# Mutating an antibody Fv against a Microvirga DUF2218 domain-containing protein

Target sequence: MAALRSEASVGTLVPDRYLAQLCQHLSREVTATYSGREGRAEFGFGQCKLQTGRRALMLVVEAEDENSLARVQHIVSSYLKRSMWREKPTINWIRKSD

Starting Fv: VH: EVQLLESGGGLVQPGGSLRLSCAASGFTISSYEMSWVRQAPGKGLEWVSSISARLGLIYYADSVKGRFTISRDNSKNTLYLQMNSLRAEDTAVYYCARANPPRRGLGFPMDVWGQGTTVTVSS VL: QAVLTQPASLSASPGASASLTCTLRSGVSLRHRSVYWYQQKPGSPPQYLLRYYSDSNKQQGSGVPSRFSGSKDASANAGILLISGLQSEDEADYYCMIGHNGGSVFGGGTKLTVL

Structure prediction before any mutation:
Amino acid sequence: MAALRSEASVGTLVPDRYLAQLCQHLSREVTATYSGREGRAEFGFGQCKLQTGRRALMLVVEAEDENSLARVQHIVSSYLKRSMWREKPTINWIRKSD
Amino acid sequence: EVQLLESGGGLVQPGGSLRLSCAASGFTISSYEMSWVRQAPGKGLEWVSSISARLGLIYYADSVKGRFTISRDNSKNTLYLQMNSLRAEDTAVYYCARANPPRRGLGFPMDVWGQGTTVTVSS
Amino acid sequence: QAVLTQPASLSASPGASASLTCTLRSGVSLRHRSVYWYQQKPGSPPQYLLRYYSDSNKQQGSGVPSRFSGSKDASANAGILLISGLQSEDEADYYCMIGHNGGSVFGGGTKLTVL
Repeated sequence: MAALRSEASVGTLVPDRYLAQLCQHLSREVTATYSGREGRAEFGFGQCKLQTGRRALMLVVEAEDENSLARVQHIVSSYLKRSMWREKPTINWIRKSD
Repeated sequence: EVQLLESGGGLVQPGGSLRLSCAASGFTISSYEMSWVRQAPGKGLEWVSSISARLGLIYYADSVKGRFTISRDNSKNTLYLQMNSLRAEDTAVYYCARANPPRRGLGFPMDVWGQGTTVTVSS
Repeated sequence: QAVLTQPASLSASPGASASLTCTLRSGVSLRHRSVYWYQQKPGSPPQYLLRYYSDSNKQQGSGVPSRFSGSKDASANAGILLISGLQSEDEADYYCMIGHNGGSVFGGGTKLTVL
């Protein structure tokens, strides 16, 4: 079965810091790891991959059904908005073809 | 063996508050998604709120968002629904339901239900 | 906003089959969503019957007879609960449910009468 996928790019001057913070926070409850410029979190019902760019934190979320995809997007968005409260980010998820 | 028992229903005036409890036995509530589902007299089922396994992610129906708060106390193996600013349309039997753990992200059927507790909001 | 529409009532004879529909309004697709079915008898809480995502990805609830089955009608954007070999004890209210935006949405329910 093909996975459903959404992507977002969140502008920040410190993408490596927010990648680490997100993965550290999530690792309290789920499998989440990071190394340098990449991170991954596994929720069971879906997953999130993270990668830093020069001035962006790049996000890929995947799940097998629409509701699970929405849940992964919500988790990641909620944490980043709280963590990046000074920057007040707008996170726009773009649905991708499998 | 696996059981859910709701309590805390009653008669309350509009604008009032009430806290529902759902005592679970035979399983650990933090390992499952737990939900509140209500049914107004003579009407269908309406999902109210859920709290996910482990992470404790919380979701509300638009009709109750900002007024109701779902929570759980793992030490008492009990789910709660705090209902504030109650309205006549909140009158219903409130069920507590358990969903199975996720399987490949395909959602969570509500496979165990309590008997319900009745909330009546009337002036 | 996701809305599931079910006919309010349906009648069928003992031994016959009943086909209960659950239509998701246009703009929201059932293609990548599971449809869950619940049975409720008067005075009792609902009971889980089954889930249908596809023919290769479905689940029968514990103790639910195989005469209950699920499917989808893609052209109608609808889930279908088929009950074959109807028995008098199948007389009940039937609800469909989907997950949407992290939460759940129930249909309005169908009262099945077995005549």

The target is a DUF2218 domain-containing protein from Microvirga. Binder residues are labelled HC (heavy chain) or LC (light chain) and numbered sequentially along each chain. All structures and mutation effects here are computed, not measured.

The site combines a helix bearing target Glu66, Asn67, Arg71, His74 and Ile75 with nearby Glu29 and the loop residues Phe45 and Glu64. HC Glu33 forms a salt bridge with target Arg71, while the light chain supplies hydrogen bonds. Each variant is made from the working design, the best so far, beginning with the starting Fv.

## HC Arg104 to Pro and LC Asn101 to Gly

HC Arg104, in CDR-H3, rests against target Glu64, and LC Asn101, in CDR-L3, makes a backbone hydrogen bond to target Asn67. In predicted binding, this pair leaves the binder far inferior to the working design. No reliable pose emerges. Proline restricts a backbone and glycine loosens it, so either could disturb its loop.

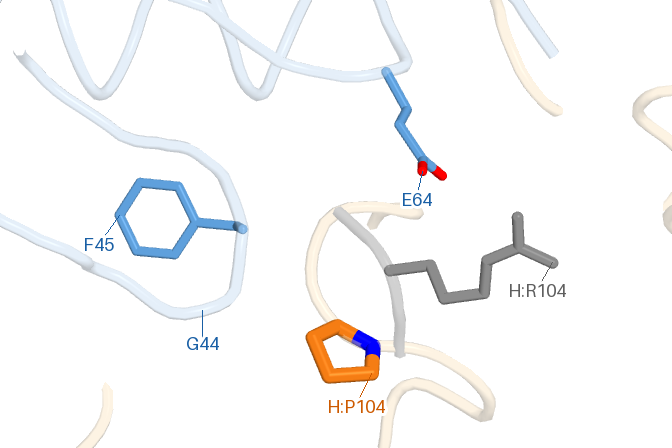
HC Arg104 to Pro, overlaid on the earlier pose, with the old side chain gray, the new one orange and target Gly44, Phe45 and Glu64 blue. Dashes in these pictures mark polar contacts in a single prediction; a bond that most other predictions lack is treated as absent in the text.

## LC Asn57 to Phe

LC Asn57, in CDR-L2, has no consistent contact with the target. With Phe in place, the binder is predicted to underperform the working design by a wide margin. The ring finds no steady partner either, so contacts do not explain the loss.

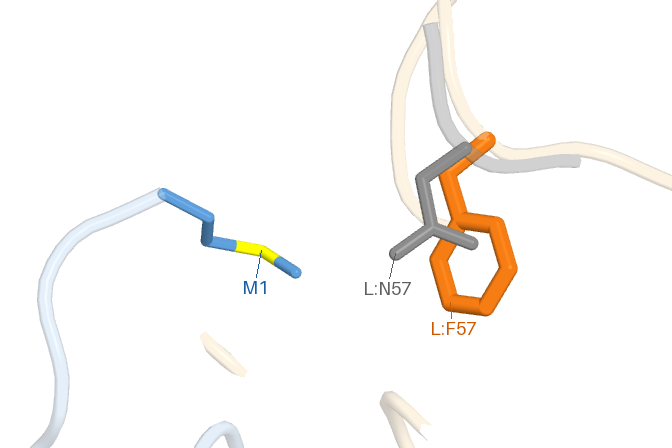
LC Asn57 to Phe, with target Met1.

## LC Asn57 to Met and LC Gly102 to Thr

LC Asn57 lacks a steady partner, whereas the backbone of LC Gly102, in CDR-L3, hydrogen-bonds to target Asn67 and Arg71. As modelled, this variant seems to bind much less strongly than the working design. Its placement is uncertain, and neither mutation can be singled out.

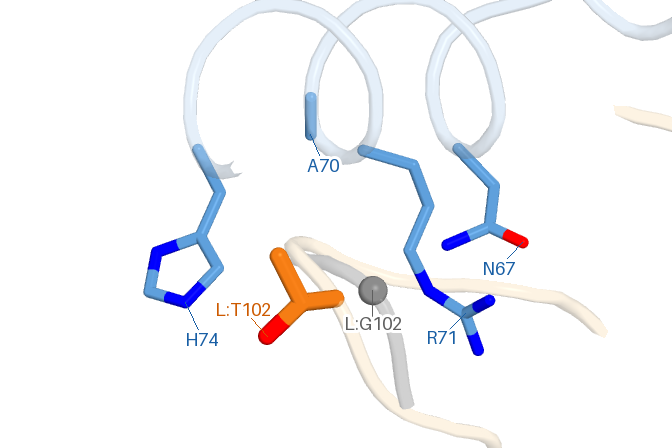
LC Gly102 to Thr, with target Asn67, Ala70, Arg71 and His74.

## HC Tyr59 to Glu and LC Tyr53 to Ile

HC Tyr59, in CDR-H2, lies against target Arg71 and His74, and LC Tyr53, in CDR-L2, hydrogen-bonds to the backbone of target Glu64. The variant is predicted to engage the target far less strongly than the working design does. It has no dependable pose, though losing either ring could plausibly remove useful packing surface.

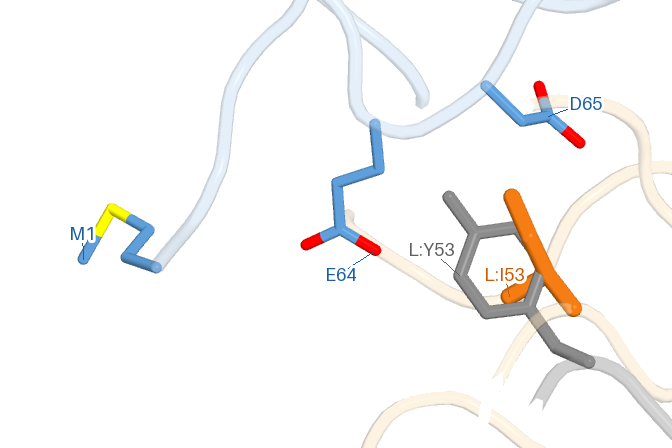
LC Tyr53 to Ile, with target Met1, Glu64 and Asp65.

## HC Gly107 to Tyr and LC Gly102 to Thr

HC Gly107, in CDR-H3, makes no stable target contact, and LC Gly102 bonds through its backbone to target Asn67 and Arg71. In this variant, the binder's predicted hold is weaker than the working design's. HC Tyr107 only grazes target Asp65. LC Thr102 meets target Ala70, Arg71 and His74, but both it and LC His100 lose their bonds to Asn67. Those losses may outweigh the added contacts, and either mutation could be responsible.

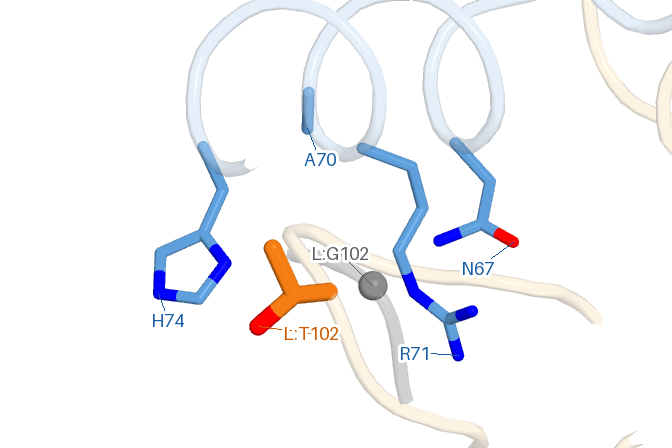
LC Gly102 to Thr, with target Asn67, Ala70, Arg71 and His74.

## HC Arg104 to Asn and LC Gly99 to Asn

HC Arg104 leans on target Glu64, and LC Gly99, in CDR-L3, just brushes target Asn67. The variant loses a great deal of predicted affinity. Without a trustworthy pose, lost charge near Glu64 and crowding near Asn67 are only possible explanations.

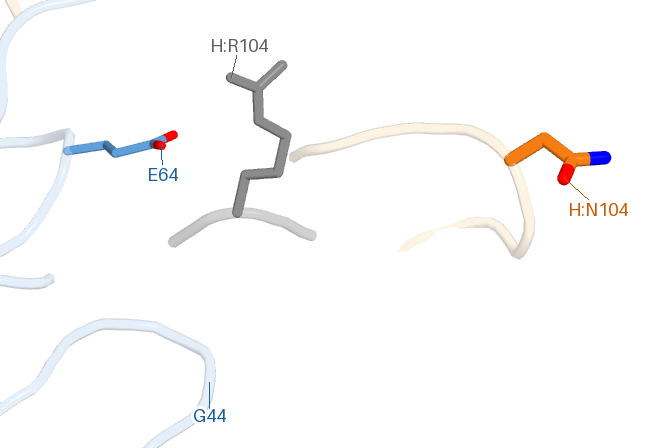
HC Arg104 to Asn, overlaid on the earlier pose, with target Gly44 and Glu64.

## LC Asn101 to Ile

LC Asn101 makes a backbone hydrogen bond to target Asn67. For binding the target, Ile is expected to make the binder far inferior to the working design. The complex cannot be placed reliably. A branched, nonpolar side chain may disfavor the loop shape that Asn supports.

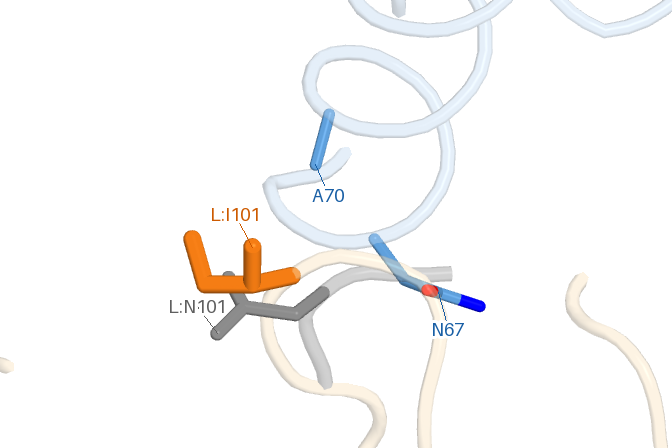
LC Asn101 to Ile, with target Asn67 and Ala70.

## HC Arg54 to Tyr and LC Tyr53 to Asp

HC Arg54, in CDR-H2, lightly contacts target Glu29, and LC Tyr53 bonds to the backbone of target Glu64. With both mutations in place, the modelled binder falls far short of the working design. Its pose is unresolved. Both changes make the binder more negative beside acidic target residues, which may be unfavorable.

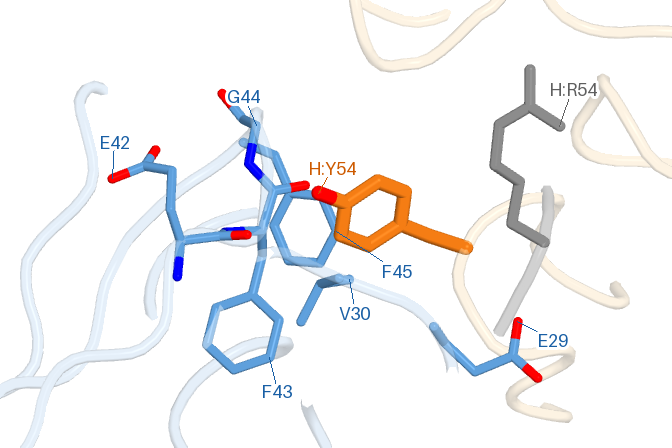
HC Arg54 to Tyr, overlaid on the earlier pose, with target Glu29, Val30, Glu42, Phe43, Gly44 and Phe45.

## LC Gly102 to Leu

LC Gly102 hydrogen-bonds to target Asn67 and Arg71 but offers their helix no side chain. The prediction is that this variant binds more strongly than the working design, so it takes over that role. LC Leu102 keeps both bonds and settles against target Ala70, Arg71 and His74, although HC Tyr59 loses touch with His74. LC Ser34 also gains a backbone bond to target Asp65. Covering the helix face while preserving the hydrogen bonds probably explains the gain.

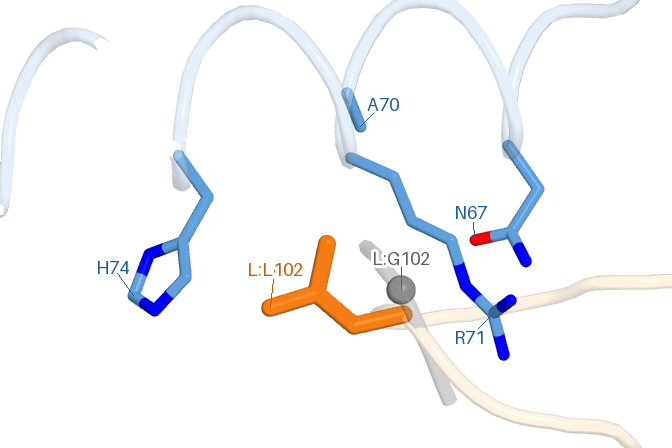
LC Gly102 to Leu, with target Asn67, Ala70, Arg71 and His74.

## HC Leu57 to Phe

HC Leu57, in CDR-H2, sits against target Ile75. The Phe variant is computed to engage the target more strongly than the working design does, and the mutation is carried forward. The ring spans target His74, Ile75, Ser78 and Tyr79, and HC Leu55 now reaches Ile75 too. A broad aromatic side chain likely covers these neighboring helical turns more fully.

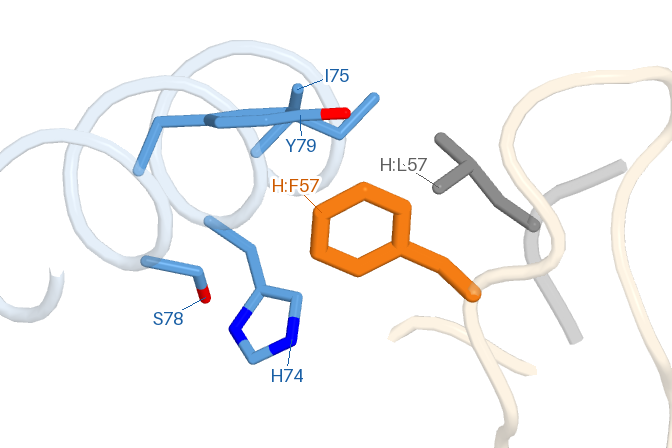
HC Leu57 to Phe, with target His74, Ile75, Ser78 and Tyr79.

## LC Tyr53 to Phe

LC Tyr53 lies against target Glu64 and hydrogen-bonds to its backbone. In this variant, the predicted hold is essentially unchanged, and the working design keeps Tyr. Phe lacks the hydroxyl and only skims target Glu64 and Asp65, suggesting that the hydrogen bond contributes little.

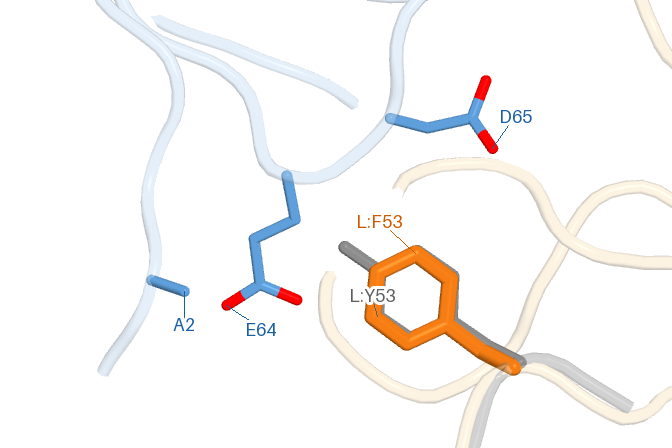
LC Tyr53 to Phe, with target Ala2, Glu64 and Asp65.

## LC His32 to Arg and LC His100 to Leu

LC His32, in CDR-L1, contacts target Leu4 and Glu66 and bonds backbone to backbone with the latter. LC His100, in CDR-L3, now only grazes target Asn67. The variant roughly keeps its predicted affinity and is not adopted. Both new residues repeat the old contacts, which may depend little on side-chain identity. LC Leu102 and LC Gly103 lose backbone bonds to target Asn67 at no evident net cost.

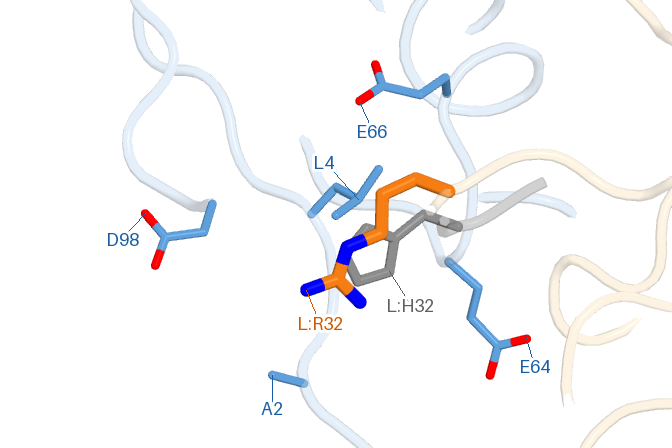
LC His32 to Arg, with target Ala2, Leu4, Glu64, Glu66 and Asp98.

## HC Leu55 to Asn

HC Leu55, in CDR-H2, nestles among target Leu26, Glu29, Phe43 and Ile75. In terms of predicted binding, Asn makes the binder inferior to the working design. It contacts only target Val30, and HC Phe57 loses target His74, Ser78 and Tyr79. A polar amide probably suits this mostly hydrophobic patch poorly, unsettling the neighboring ring as well.

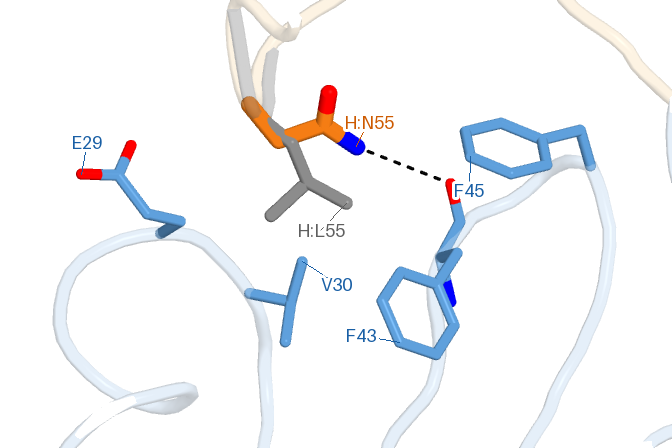
HC Leu55 to Asn, with the earlier binder overlaid on the new pose and target Glu29, Val30, Phe43 and Phe45 shown.

## HC Arg104 to Lys and LC His100 to Tyr

HC Arg104 now bonds backbone to backbone with target Gly44, while LC His100 brushes target Asn67. This variant gains predicted affinity and becomes the working design. HC Lys104 retains the bond and adds packing against target Met1 and Glu64, whereas LC Tyr100 still only brushes Asn67. A flexible, positive lysine may fit well beside the acidic loop, but the gain belongs to the pair, as neither mutation is tested alone.

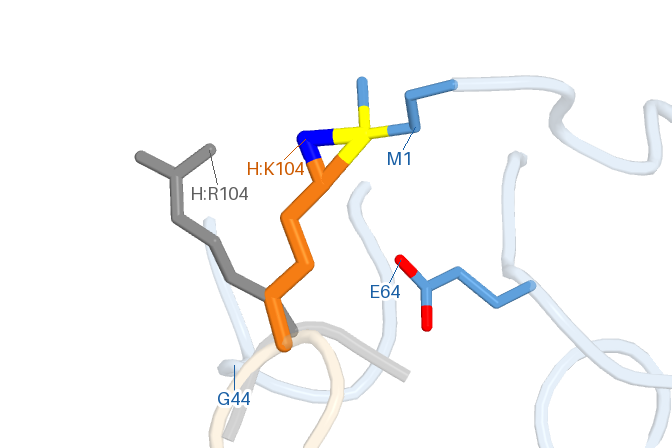
HC Arg104 to Lys, with target Met1, Gly44 and Glu64.

## LC Asn101 to Phe

LC Asn101 still makes its backbone bond to target Asn67. With Phe in place, the binder is expected to perform far below the working design. That bond survives, and LC Asn57 gains one to target Glu64, but backbone bonds from HC Gly105 to Glu64 and from LC Leu102 to Asn67 disappear. As with Ile, the Asn side chain may be needed to shape the loop.

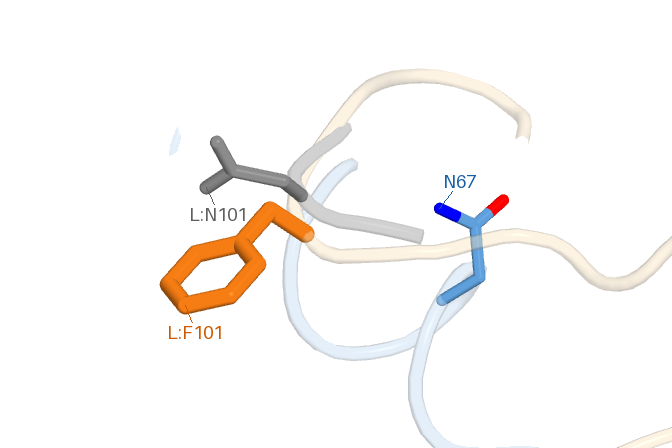
LC Asn101 to Phe, with target Asn67.

## LC Gly99 to Asn

LC Gly99 makes only glancing contact with target Asn67. In the prediction, this variant seems to bind far less strongly than the working design. LC Asn99 presses against Asn67, while HC Leu55 loses target Leu26, Val30 and Phe43. Adding a side chain here may shift the target away from the heavy chain.

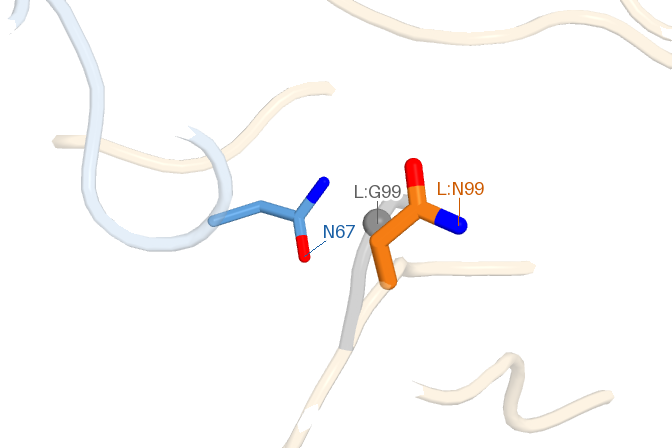
LC Gly99 to Asn, with target Asn67.

## LC Leu102 to Gln

LC Leu102 covers target Ala70, Arg71 and His74, with backbone bonds to Asn67 and Arg71. The Gln variant is modelled as engaging the target less strongly than the working design does. It keeps all those contacts, though HC Leu55 loses target Leu26. The likely difference is chemical, since a polar amide costs more to bury than leucine's hydrocarbon.

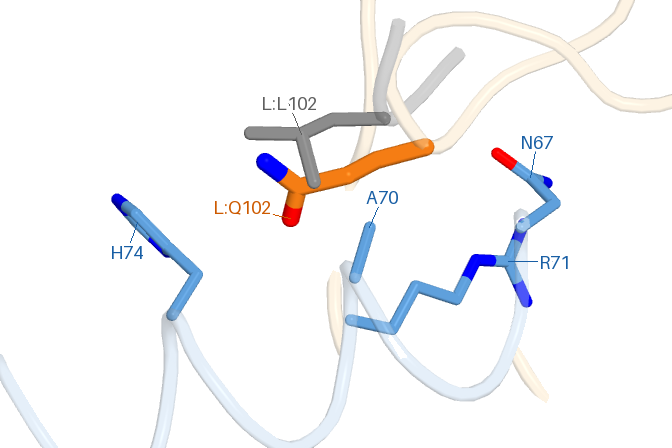
LC Leu102 to Gln, with target Asn67, Ala70, Arg71 and His74.

## HC Gly105 to His

HC Gly105, in CDR-H3, makes a backbone hydrogen bond to target Glu64. The variant keeps about the same predicted affinity, so the working design retains Gly. HC His105 only skims Glu64, but LC Tyr53 gains packing there, perhaps offsetting the lost bond.

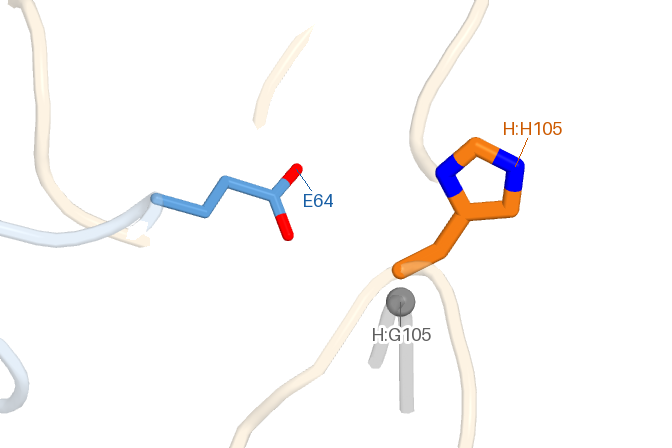
HC Gly105 to His, with target Glu64.

## The final design and what the target favors

The best design combines HC Leu57 to Phe, HC Arg104 to Lys, LC His100 to Tyr and LC Gly102 to Leu. It is predicted to bind far better than the starting Fv, with a confidently modelled interface.

Final Fv: VH: EVQLLESGGGLVQPGGSLRLSCAASGFTISSYEMSWVRQAPGKGLEWVSSISARLGFIYYADSVKGRFTISRDNSKNTLYLQMNSLRAEDTAVYYCARANPPRKGLGFPMDVWGQGTTVTVSS VL: QAVLTQPASLSASPGASASLTCTLRSGVSLRHRSVYWYQQKPGSPPQYLLRYYSDSNKQQGSGVPSRFSGSKDASANAGILLISGLQSEDEADYYCMIGYNLGSVFGGGTKLTVL

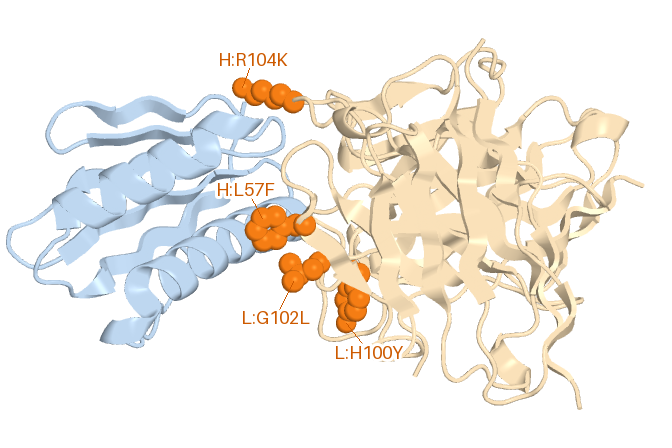
The final complex, with the target pale blue, the binder pale orange and side chains that differ from the start as orange spheres.

The predictions favor hydrophobic coverage of the target helix from Ala70 to Tyr79 and the patch beside it: Leu at LC 102, aromatic Phe at HC 57 and Leu at HC 55. They also favor HC Lys104 together with LC Tyr100. The salt bridge from HC Glu33 to target Arg71 persists, although no variant tests it.

Near target Asn67, the predictions favor keeping LC Gly99 small and LC Asn101 as it is, probably to preserve the fit of CDR-L3. LC 53 accepts Tyr or Phe, and HC 105 tolerates His. They argue against polar amides at HC 55 or LC 102, bulky hydrophobic residues at LC 101, Phe at LC 57 and, more tentatively, a more negative binder surface beside target Glu29 and Glu64.